The target is an intracellular proteinase inhibitor BsuPI domain-containing protein from Streptomyces, possibly just one domain of it.

Target sequence: MRSVKESYRPDEKPKFELVVKNSGGSACKVNFGATAAMFVITDDKGEEHVWNSGDCVRGTGAVLFEVPGSGETKRTVEWDRRRSAPQCATPSGPTAAVPGTYRVEVKVAGVTDRTEFTLEKA

Starting nanobody (VHH) sequence: EVQLVESGGGLVQPGGSLRLSCAASDYTFSDYDFGWYRQAPGKGREFVAAIETDGSTDYADSVKGRFTISRDNSKNTVYLQMNSLRAEDTAVYYCAAGRKGSLGFDYWGQGTQVTVSS

Computed backbone of the complex, before any changes:
């Protein structure tokens, strides 16, 4: 997984590109549904919670993507720059994420990957 | 930018039906996934139903078989048909929208009250 840009202007939404590779000989399916894939955004040290895909799920069903045998598939996802809290609660303090350096981590199909990105000052 | 306005809430007896509407202000409506959420007093907001750009639907277990989400791209409107209503369905119902590929829903309506009471 990579961030499409290293830094984002205040009017831009961060985008992340995931590349899922299949080294097996036959096609497989990967579940990107909210119960099988998790995205977490924290500060650059991984210490402060910013956003978690499990806080306000978009659905409970499987979202299956086919990955060709000995091939790959790409998926780009976007974050709205808003902090989250469990059960779709309103976070304490400002909803918008402040300028700074952030870490995004994804866990899907038993694989964990992470990258960093920056939200620019106005 | 998408603005969402919910309507159709009200007071209904147990076993009754209501149809909620969510009108979207953006002509790119067909590029968005939509969802319905609800929040009972003193509780967190919970997922109810979602509909994708391709028409695929998903439901919380507590509403399967009773609620139906649908969309009409020609009217820029999302619907939630609620049948066999129960007291536990009492909540403020929120419409939400997000672009295909967004990690979460980006836009939220102000909500419409549904009260199921005898």
């Amino acid at each position: 997984m990579r961030s499409v840009k290293e830094s984002y202007r205040p009017d831009e939404k961060p985008k992340f590109e995931l590349v899922v590779k299949n080294s097996g000989g036959s096609a497989c399916k990967v579940n990107f549904g909210a119960t099988a894939a998790m995205f977490v955004i924290t500060d650059d040290k991984g210490e402060e919670h910013v956003w978690n895909s499990g806080d306000c799920v978009r659905g409970t069903g499987a979202v299956l993507f086919e990955v060709p045998g000995s091939g790959e598939t790409k998926r780009t996802v976007e974050w709205d720059r808003r902090r989250s809290a469990p059960q779709c609660a309103t976070p304490s303090g400002p909803t918008a994420a402040v300028p700074g350096t952030y870490r995004v981590e994804v866990k899907v199909a038993g694989v964990t990957d992470r990258t960093e990105f920056t939200l620019e000052k106005a | 930018e998408v603005q969402l306005v919910e309507s159709g809430g009200g007071l209904v007896q147990p076993g009754g039906s209501l149809r909620l509407s969510c009108a979207a202000s953006d002509y790119t409506f067909s590029d968005y996934d939509f969802g319905w959420y609800r929040q009972a007093p003193g509780k967190g907001r919970e997922f109810v139903a979602a509909i994708e750009t391709d028409g695929s639907t998903d439901y919380a277990d507590s509403v399967k078989g009773r609620f139906t989400i649908s969309r009409d791209n020609s009217k820029n409107t999302v619907y939630l048909q609620m049948n066999s209503l129960r007291a536990e369905d009492t909540a403020v119902y929120y419409c939400a929208a997000g672009r295909k590929g967004s990690l979460g829903f980006d836009y939220w309506g102000q909500g419409t009250q549904v009260t199921v009471s005898s």

The target's site combines strand residues, including Phe39, Trp51, Val77 and Glu78, with loops carrying Lys13, Cys56 through Gly61, Asp80 and Arg82. All structures and outcomes here are computed, not measured, and real binding may differ.

Each variant edits the incumbent, the best nanobody so far. Numbering runs sequentially along each chain, rather than by an antibody scheme.

Problem: Variant 1 changes glycine 98 to arginine in CDR3. The starting design has no reliable placement on the target, so its contacts are unknown. What happens?

Solution: Computed binding goes down. The placement stays uncertain, so contacts offer no explanation.

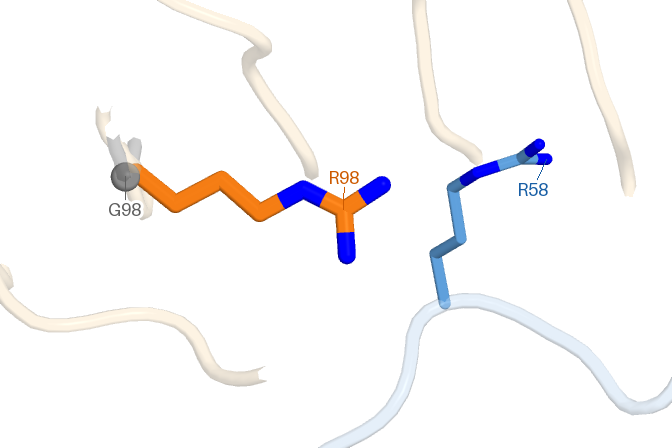
Glycine 98 (gray) to arginine (orange) is shown with target Arg58 (blue). In every panel, a dashed line is a polar contact in that particular model; the text goes by what most predictions agree on, which may be fewer bonds.

Problem: Variant 2 changes glutamate 52 to leucine in CDR2 and tyrosine 107 to isoleucine in CDR3, neither with known contacts. How do two aliphatic replacements fare?

Solution: The calculation disfavors them, and still cannot position the nanobody with confidence.

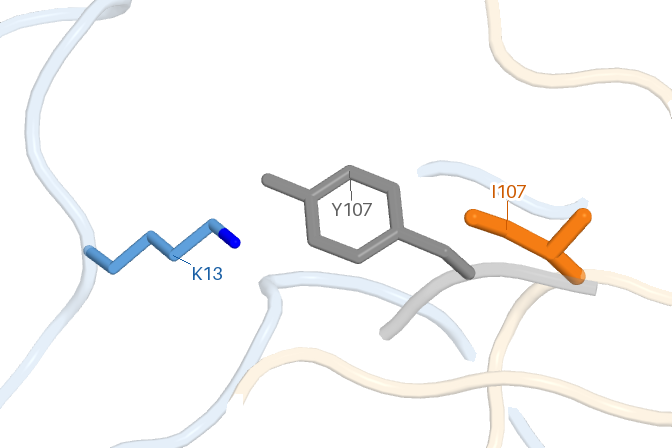
Tyrosine 107 to isoleucine is shown with target Lys13.

Problem: Variant 3 changes alanine 50 to asparagine in CDR2 and leucine 103 to proline in CDR3, again without known partners. What follows?

Solution: The pair is expected to hurt. Proline removes a backbone hydrogen-bond donor, but without a dependable pose the cause is unclear.

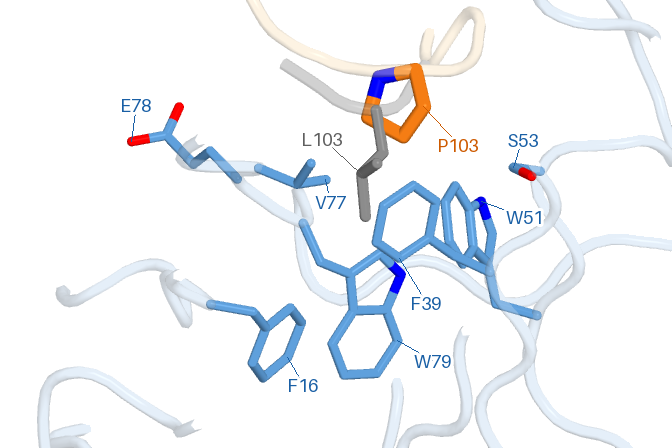
Leucine 103 to proline appears with target Phe39, Trp51 and Val77.

Problem: Variant 4 changes aspartate 58 to glutamate in CDR2 and glycine 98 to valine, both lacking established contacts. What does the added bulk do?

Solution: The modelled interaction gets weaker, and no trustworthy pose shows why.

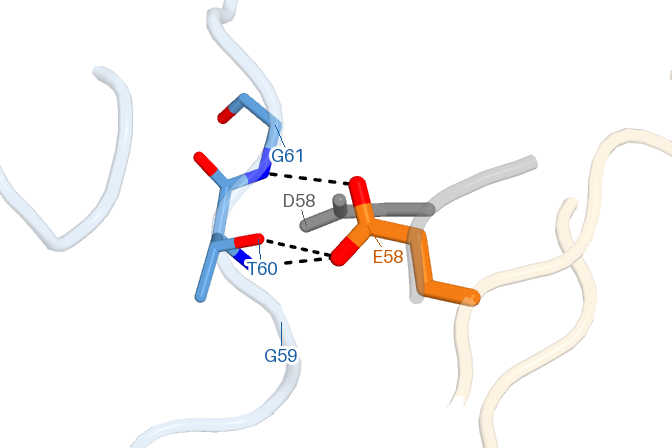
Aspartate 58 to glutamate appears with target Gly59, Thr60 and Gly61.

Problem: Variant 5 changes glutamate 52 to leucine and, in CDR3, phenylalanine 105 to tyrosine. Their contacts are likewise unknown. How does it compare?

Solution: It is expected to be a weaker binder, its placement unresolved. The starting design remains the incumbent.

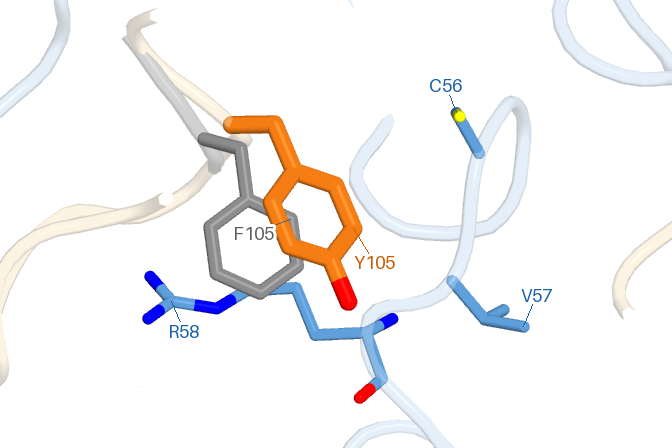
Phenylalanine 105 to tyrosine is drawn with target Cys56, Val57 and Arg58.

Problem: Variant 6 changes glutamate 52 to lysine and, in CDR3, lysine 100 to proline. Neither has known partners. What happens?

Solution: Computed binding goes up, and both edits are kept. A pose emerges, with Lys52 grazing target Val63 and Pro100 grazing target Arg58. Such light contacts explain little. Loop stiffening or altered charge may contribute, but neither edit is isolated.

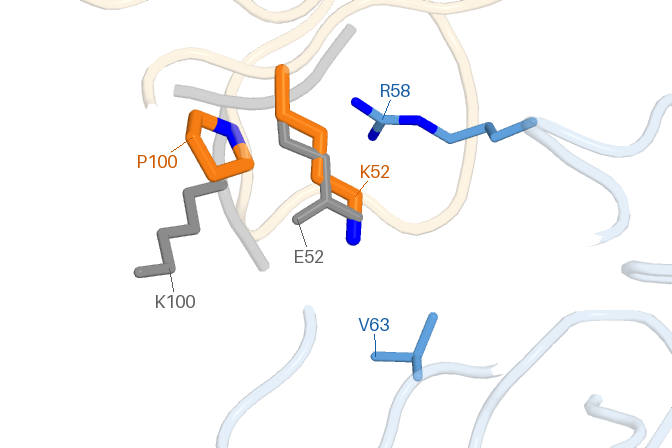
Lysine 100 to proline and glutamate 52 to lysine appear with target Arg58 and Val63.

Problem: Variant 7 changes glycine 104 to serine in CDR3, where the backbone hydrogen-bonds to target Arg58. What does a small polar side chain do?

Solution: It is favored by the calculation and joins the incumbent. Ser104 keeps that bond and adds one to target Asp80. Pairing a hydroxyl with this carboxylate probably explains the gain.

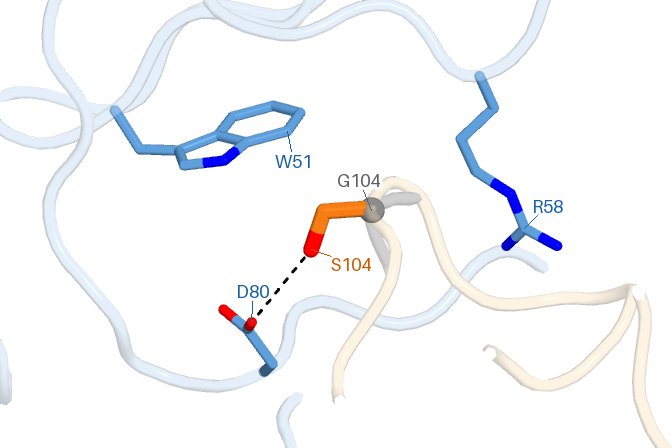
Glycine 104 to serine is shown with target Trp51, Arg58 and Asp80.

Problem: Variant 8 changes proline 100 to asparagine and leucine 103 to tryptophan. Pro100 brushes target Arg58. Leu103 nestles against target Phe39, Trp51, Val77 and Glu78, and its backbone hydrogen-bonds to that of Glu78. What results?

Solution: The modelled interaction gets much weaker. Asn100 has no stable contact, while Trp103 keeps the backbone bond and hydrophobic partners but loses packing against Glu78. Tryptophan may be too bulky, though losing proline could also matter.

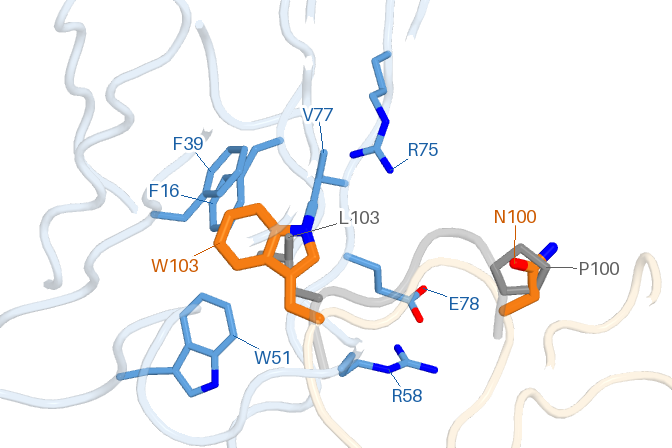
Leucine 103 to tryptophan and proline 100 to asparagine appear with target Phe39, Trp51 and Arg58.

Problem: Variant 9 changes glycine 101 to alanine and leucine 103 to lysine. Both CDR3 residues pair their backbones with target Glu78, and the leucine covers the hydrophobic patch. How does it fare?

Solution: Computed binding drops sharply, and the pose becomes unreliable. Burying a charge against nonpolar residues is a plausible cost, although alanine's share is unknown.

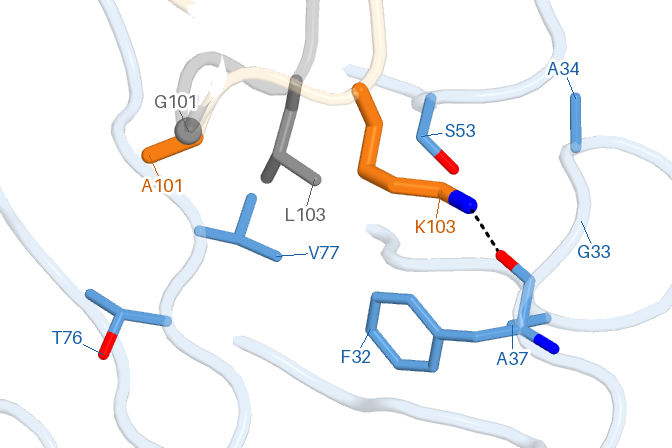
Leucine 103 to lysine and glycine 101 to alanine appear with target Phe32, Thr76 and Val77.

Problem: Variant 10 changes aspartate 58 to serine and, on the hydrophobic patch, leucine 103 to isoleucine. Binder Asp58 rests against target Gly59 and Thr60, hydrogen-bonding to the Thr60 side chain and the Thr60 and Gly61 backbones. What happens?

Solution: The calculation strongly disfavors the pair and settles on no clear placement. Serine may fall short of the target loop, and isoleucine's branching may fit the patch poorly.

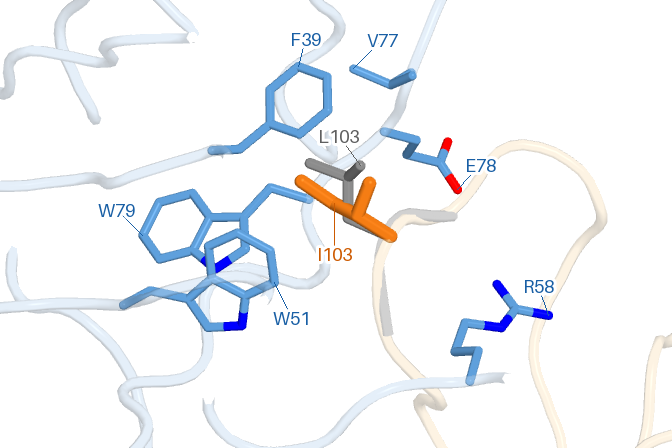
Leucine 103 to isoleucine is drawn with target Phe39, Trp51 and Val77.

Problem: Variant 11 changes aspartate 58 to lysine and tyrosine 107 to asparagine. The aspartate holds the target's Thr60 loop, while the tyrosine skims target Arg82. How does it compare?

Solution: It is expected to be a far weaker binder, with no reliable pose. Lysine's side chain cannot accept hydrogen bonds as aspartate's does, a likely cost, though either edit could contribute.

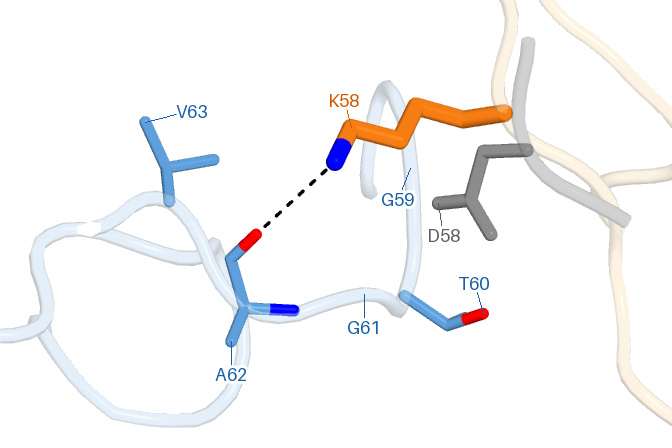
Aspartate 58 to lysine appears with target Gly59 through Val63.

Problem: Variant 12 changes glycine 101 to glutamate, where the backbone pairs with target Glu78. What does an acid do here?

Solution: The modelled interaction gets stronger, and the edit is kept. Glu101 retains the backbone bond and lies against Glu78 despite their like charges. The added packing may outweigh the repulsion, but the contacts leave this uncertain.

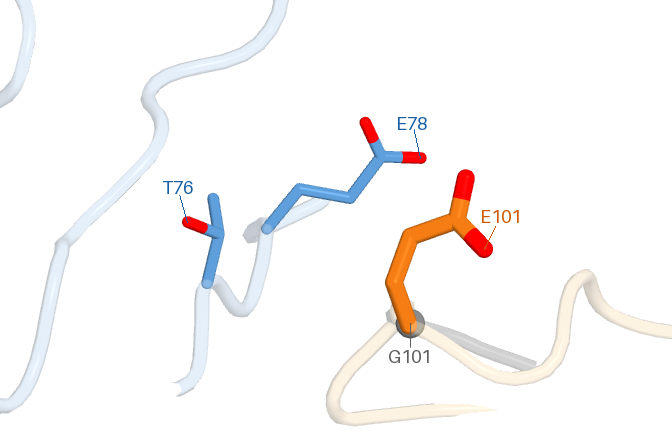
Glycine 101 to glutamate is shown with target Thr76 and Glu78.

Problem: Variant 13 changes serine 102 to arginine and leucine 103 to isoleucine. The serine's backbone bonds to target Arg58, and the leucine sits on the hydrophobic patch. What follows?

Solution: Computed binding goes down. Arg102 keeps the backbone bond and forms a salt bridge with target Glu78, but presses against positively charged target Lys13. Ile103 loses packing against Glu78. Binder Ser104 also loses its bond to target Asp80, and binder Asp106 its salt bridge with Lys13. Together, these costs probably outweigh the new bridge.

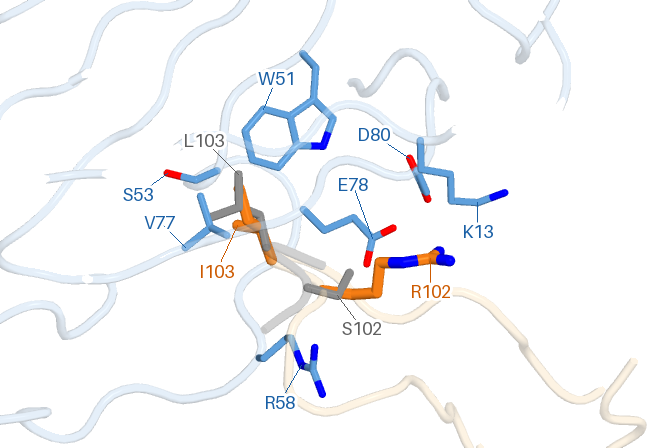
Leucine 103 to isoleucine and serine 102 to arginine appear with target Lys13, Trp51 and Glu78.

Problem: Variant 14 changes aspartate 58 to glutamate at the target's Thr60 loop, and leucine 103 to threonine at its hydrophobic patch. What results?

Solution: The edits are expected to hurt greatly, and the placement becomes uncertain. Glutamate may be too long for the loop, and threonine too small and polar for the patch.

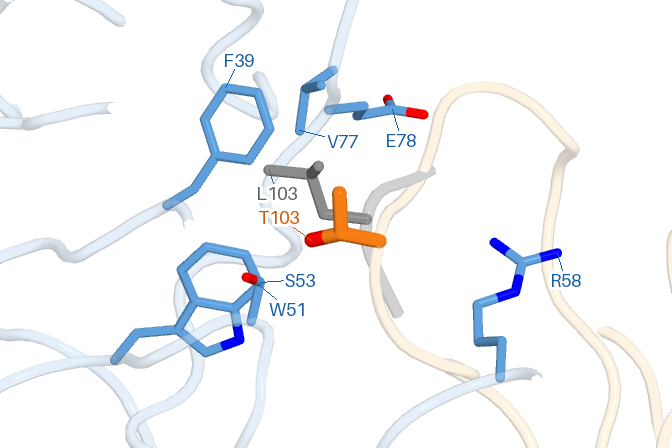
Leucine 103 to threonine is drawn with target Phe39, Trp51 and Val77.

Problem: Variant 15 changes glycine 98 to serine, at a position only lightly touching target Arg58. What happens?

Solution: Computed binding is about level, so the incumbent stays. Ser98 and the binder's Pro100 backbone gain hydrogen bonds to Arg58, while the binder's Arg99 backbone loses its own. The bonding seems to be rearranged without net benefit.

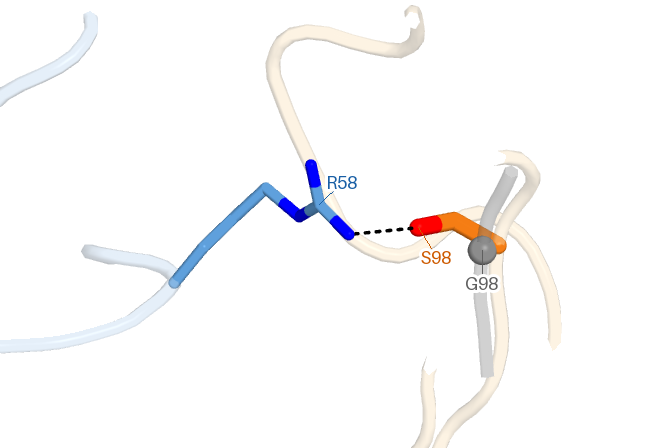
Glycine 98 to serine is shown with target Arg58.

Problem: Variant 16 changes only leucine 103 to phenylalanine, against target Phe39, Trp51, Val77 and Glu78. How does an aromatic ring fare?

Solution: It is strongly disfavored by the calculation. Phe103 keeps the same partners, and binder Tyr59 even gains a backbone bond to target Thr60. The contacts do not explain the drop; perhaps a flat ring fits less well than leucine.

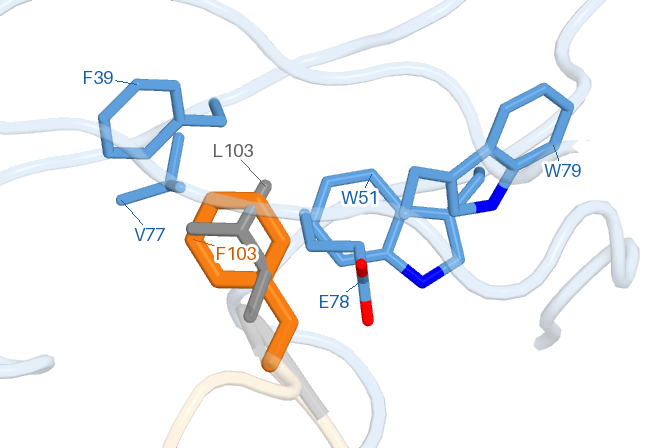
Leucine 103 to phenylalanine appears with target Phe39, Trp51 and Val77.

Problem: Variant 17 changes only aspartate 58 to glycine, where the side chain bonds to target Thr60 and Gly61. What is the effect?

Solution: The modelled interaction gets weaker. Gly58 makes no lasting contact, suggesting that aspartate's hydrogen bonds and packing help secure this loop.

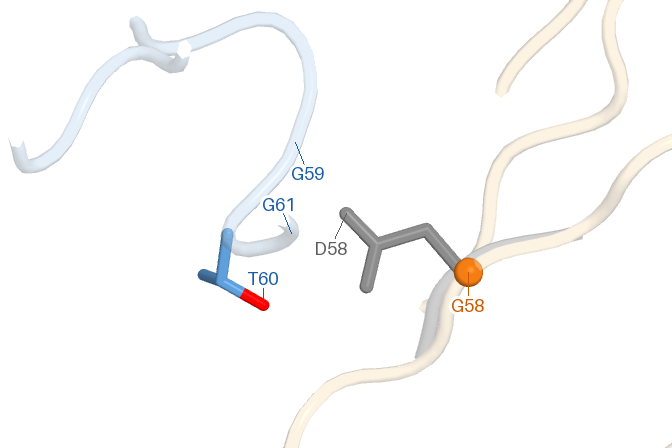
Aspartate 58 to glycine is drawn with target Gly59, Thr60 and Gly61.

Problem: Variant 18 changes phenylalanine 105 to tyrosine and aspartate 106 to serine in CDR3. Phe105 leans on target Arg58. Asp106 forms a salt bridge with target Lys13 and a backbone bond to target Arg82, and lies near target Glu78 and Asp80. How does it compare?

Solution: It is expected to be a stronger binder and becomes the incumbent. Tyr105 still leans on Arg58. Ser106 gives up the salt bridge, keeps the Arg82 bond, and touches and hydrogen-bonds to Asp80. Relief of repulsion between acids is a plausible reason, though the edits are not separated.

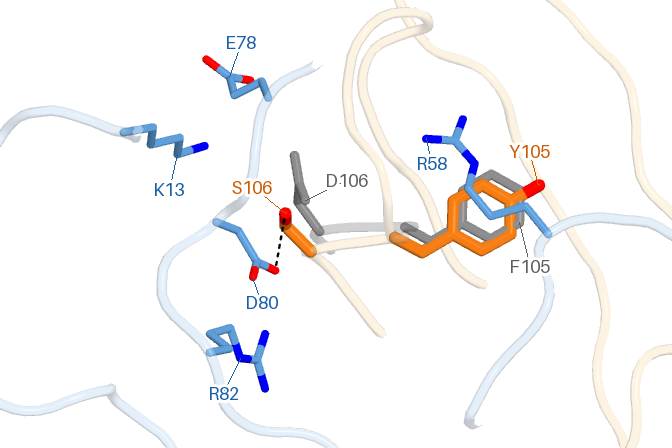
Aspartate 106 to serine and phenylalanine 105 to tyrosine appear with target Lys13, Arg58 and Asp80.

Variant 18 is the best overall, carrying Lys52, Pro100, Glu101, Ser104, Tyr105 and Ser106. The calculation favors it far above the start, with moderate confidence in its interface.

Final sequence: EVQLVESGGGLVQPGGSLRLSCAASDYTFSDYDFGWYRQAPGKGREFVAAIKTDGSTDYADSVKGRFTISRDNSKNTVYLQMNSLRAEDTAVYYCAAGRPESLSYSYWGQGTQVTVSS

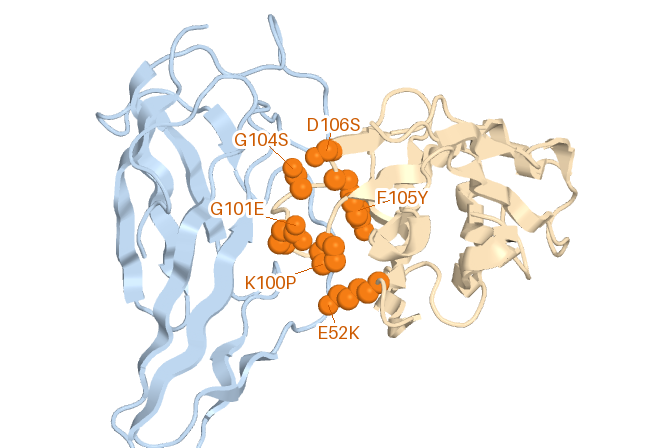
The final complex shows the target in pale blue and the binder in pale orange, with changed side chains as orange spheres.

The predictions favor leucine at binder position 103, against target Phe39, Trp51 and Val77, with the backbones of 101 and 103 bonded to target Glu78. They favor aspartate at binder 58 for the target's Thr60 loop, and small hydroxyl side chains at 104 and probably 106 for target Asp80. Glutamate is preferred to glycine at 101, although its added packing does not persist in the final model. Lys52 and Pro100 are supported only as a pair.

In that model, target Arg58 is held by a salt bridge from binder Asp33, the rings of binder Phe47 and Tyr105, and the CDR3 backbone. Framework Tyr37, Arg45 and Trp108 cover the area around target Cys56 and Cys88, though no variant tests them.

The predictions argue against removing aspartate at binder 58 or putting an aromatic ring at 103. From combined edits only, they also discourage charged, polar or beta-branched residues at 103, and arginine at 102 beside target Lys13.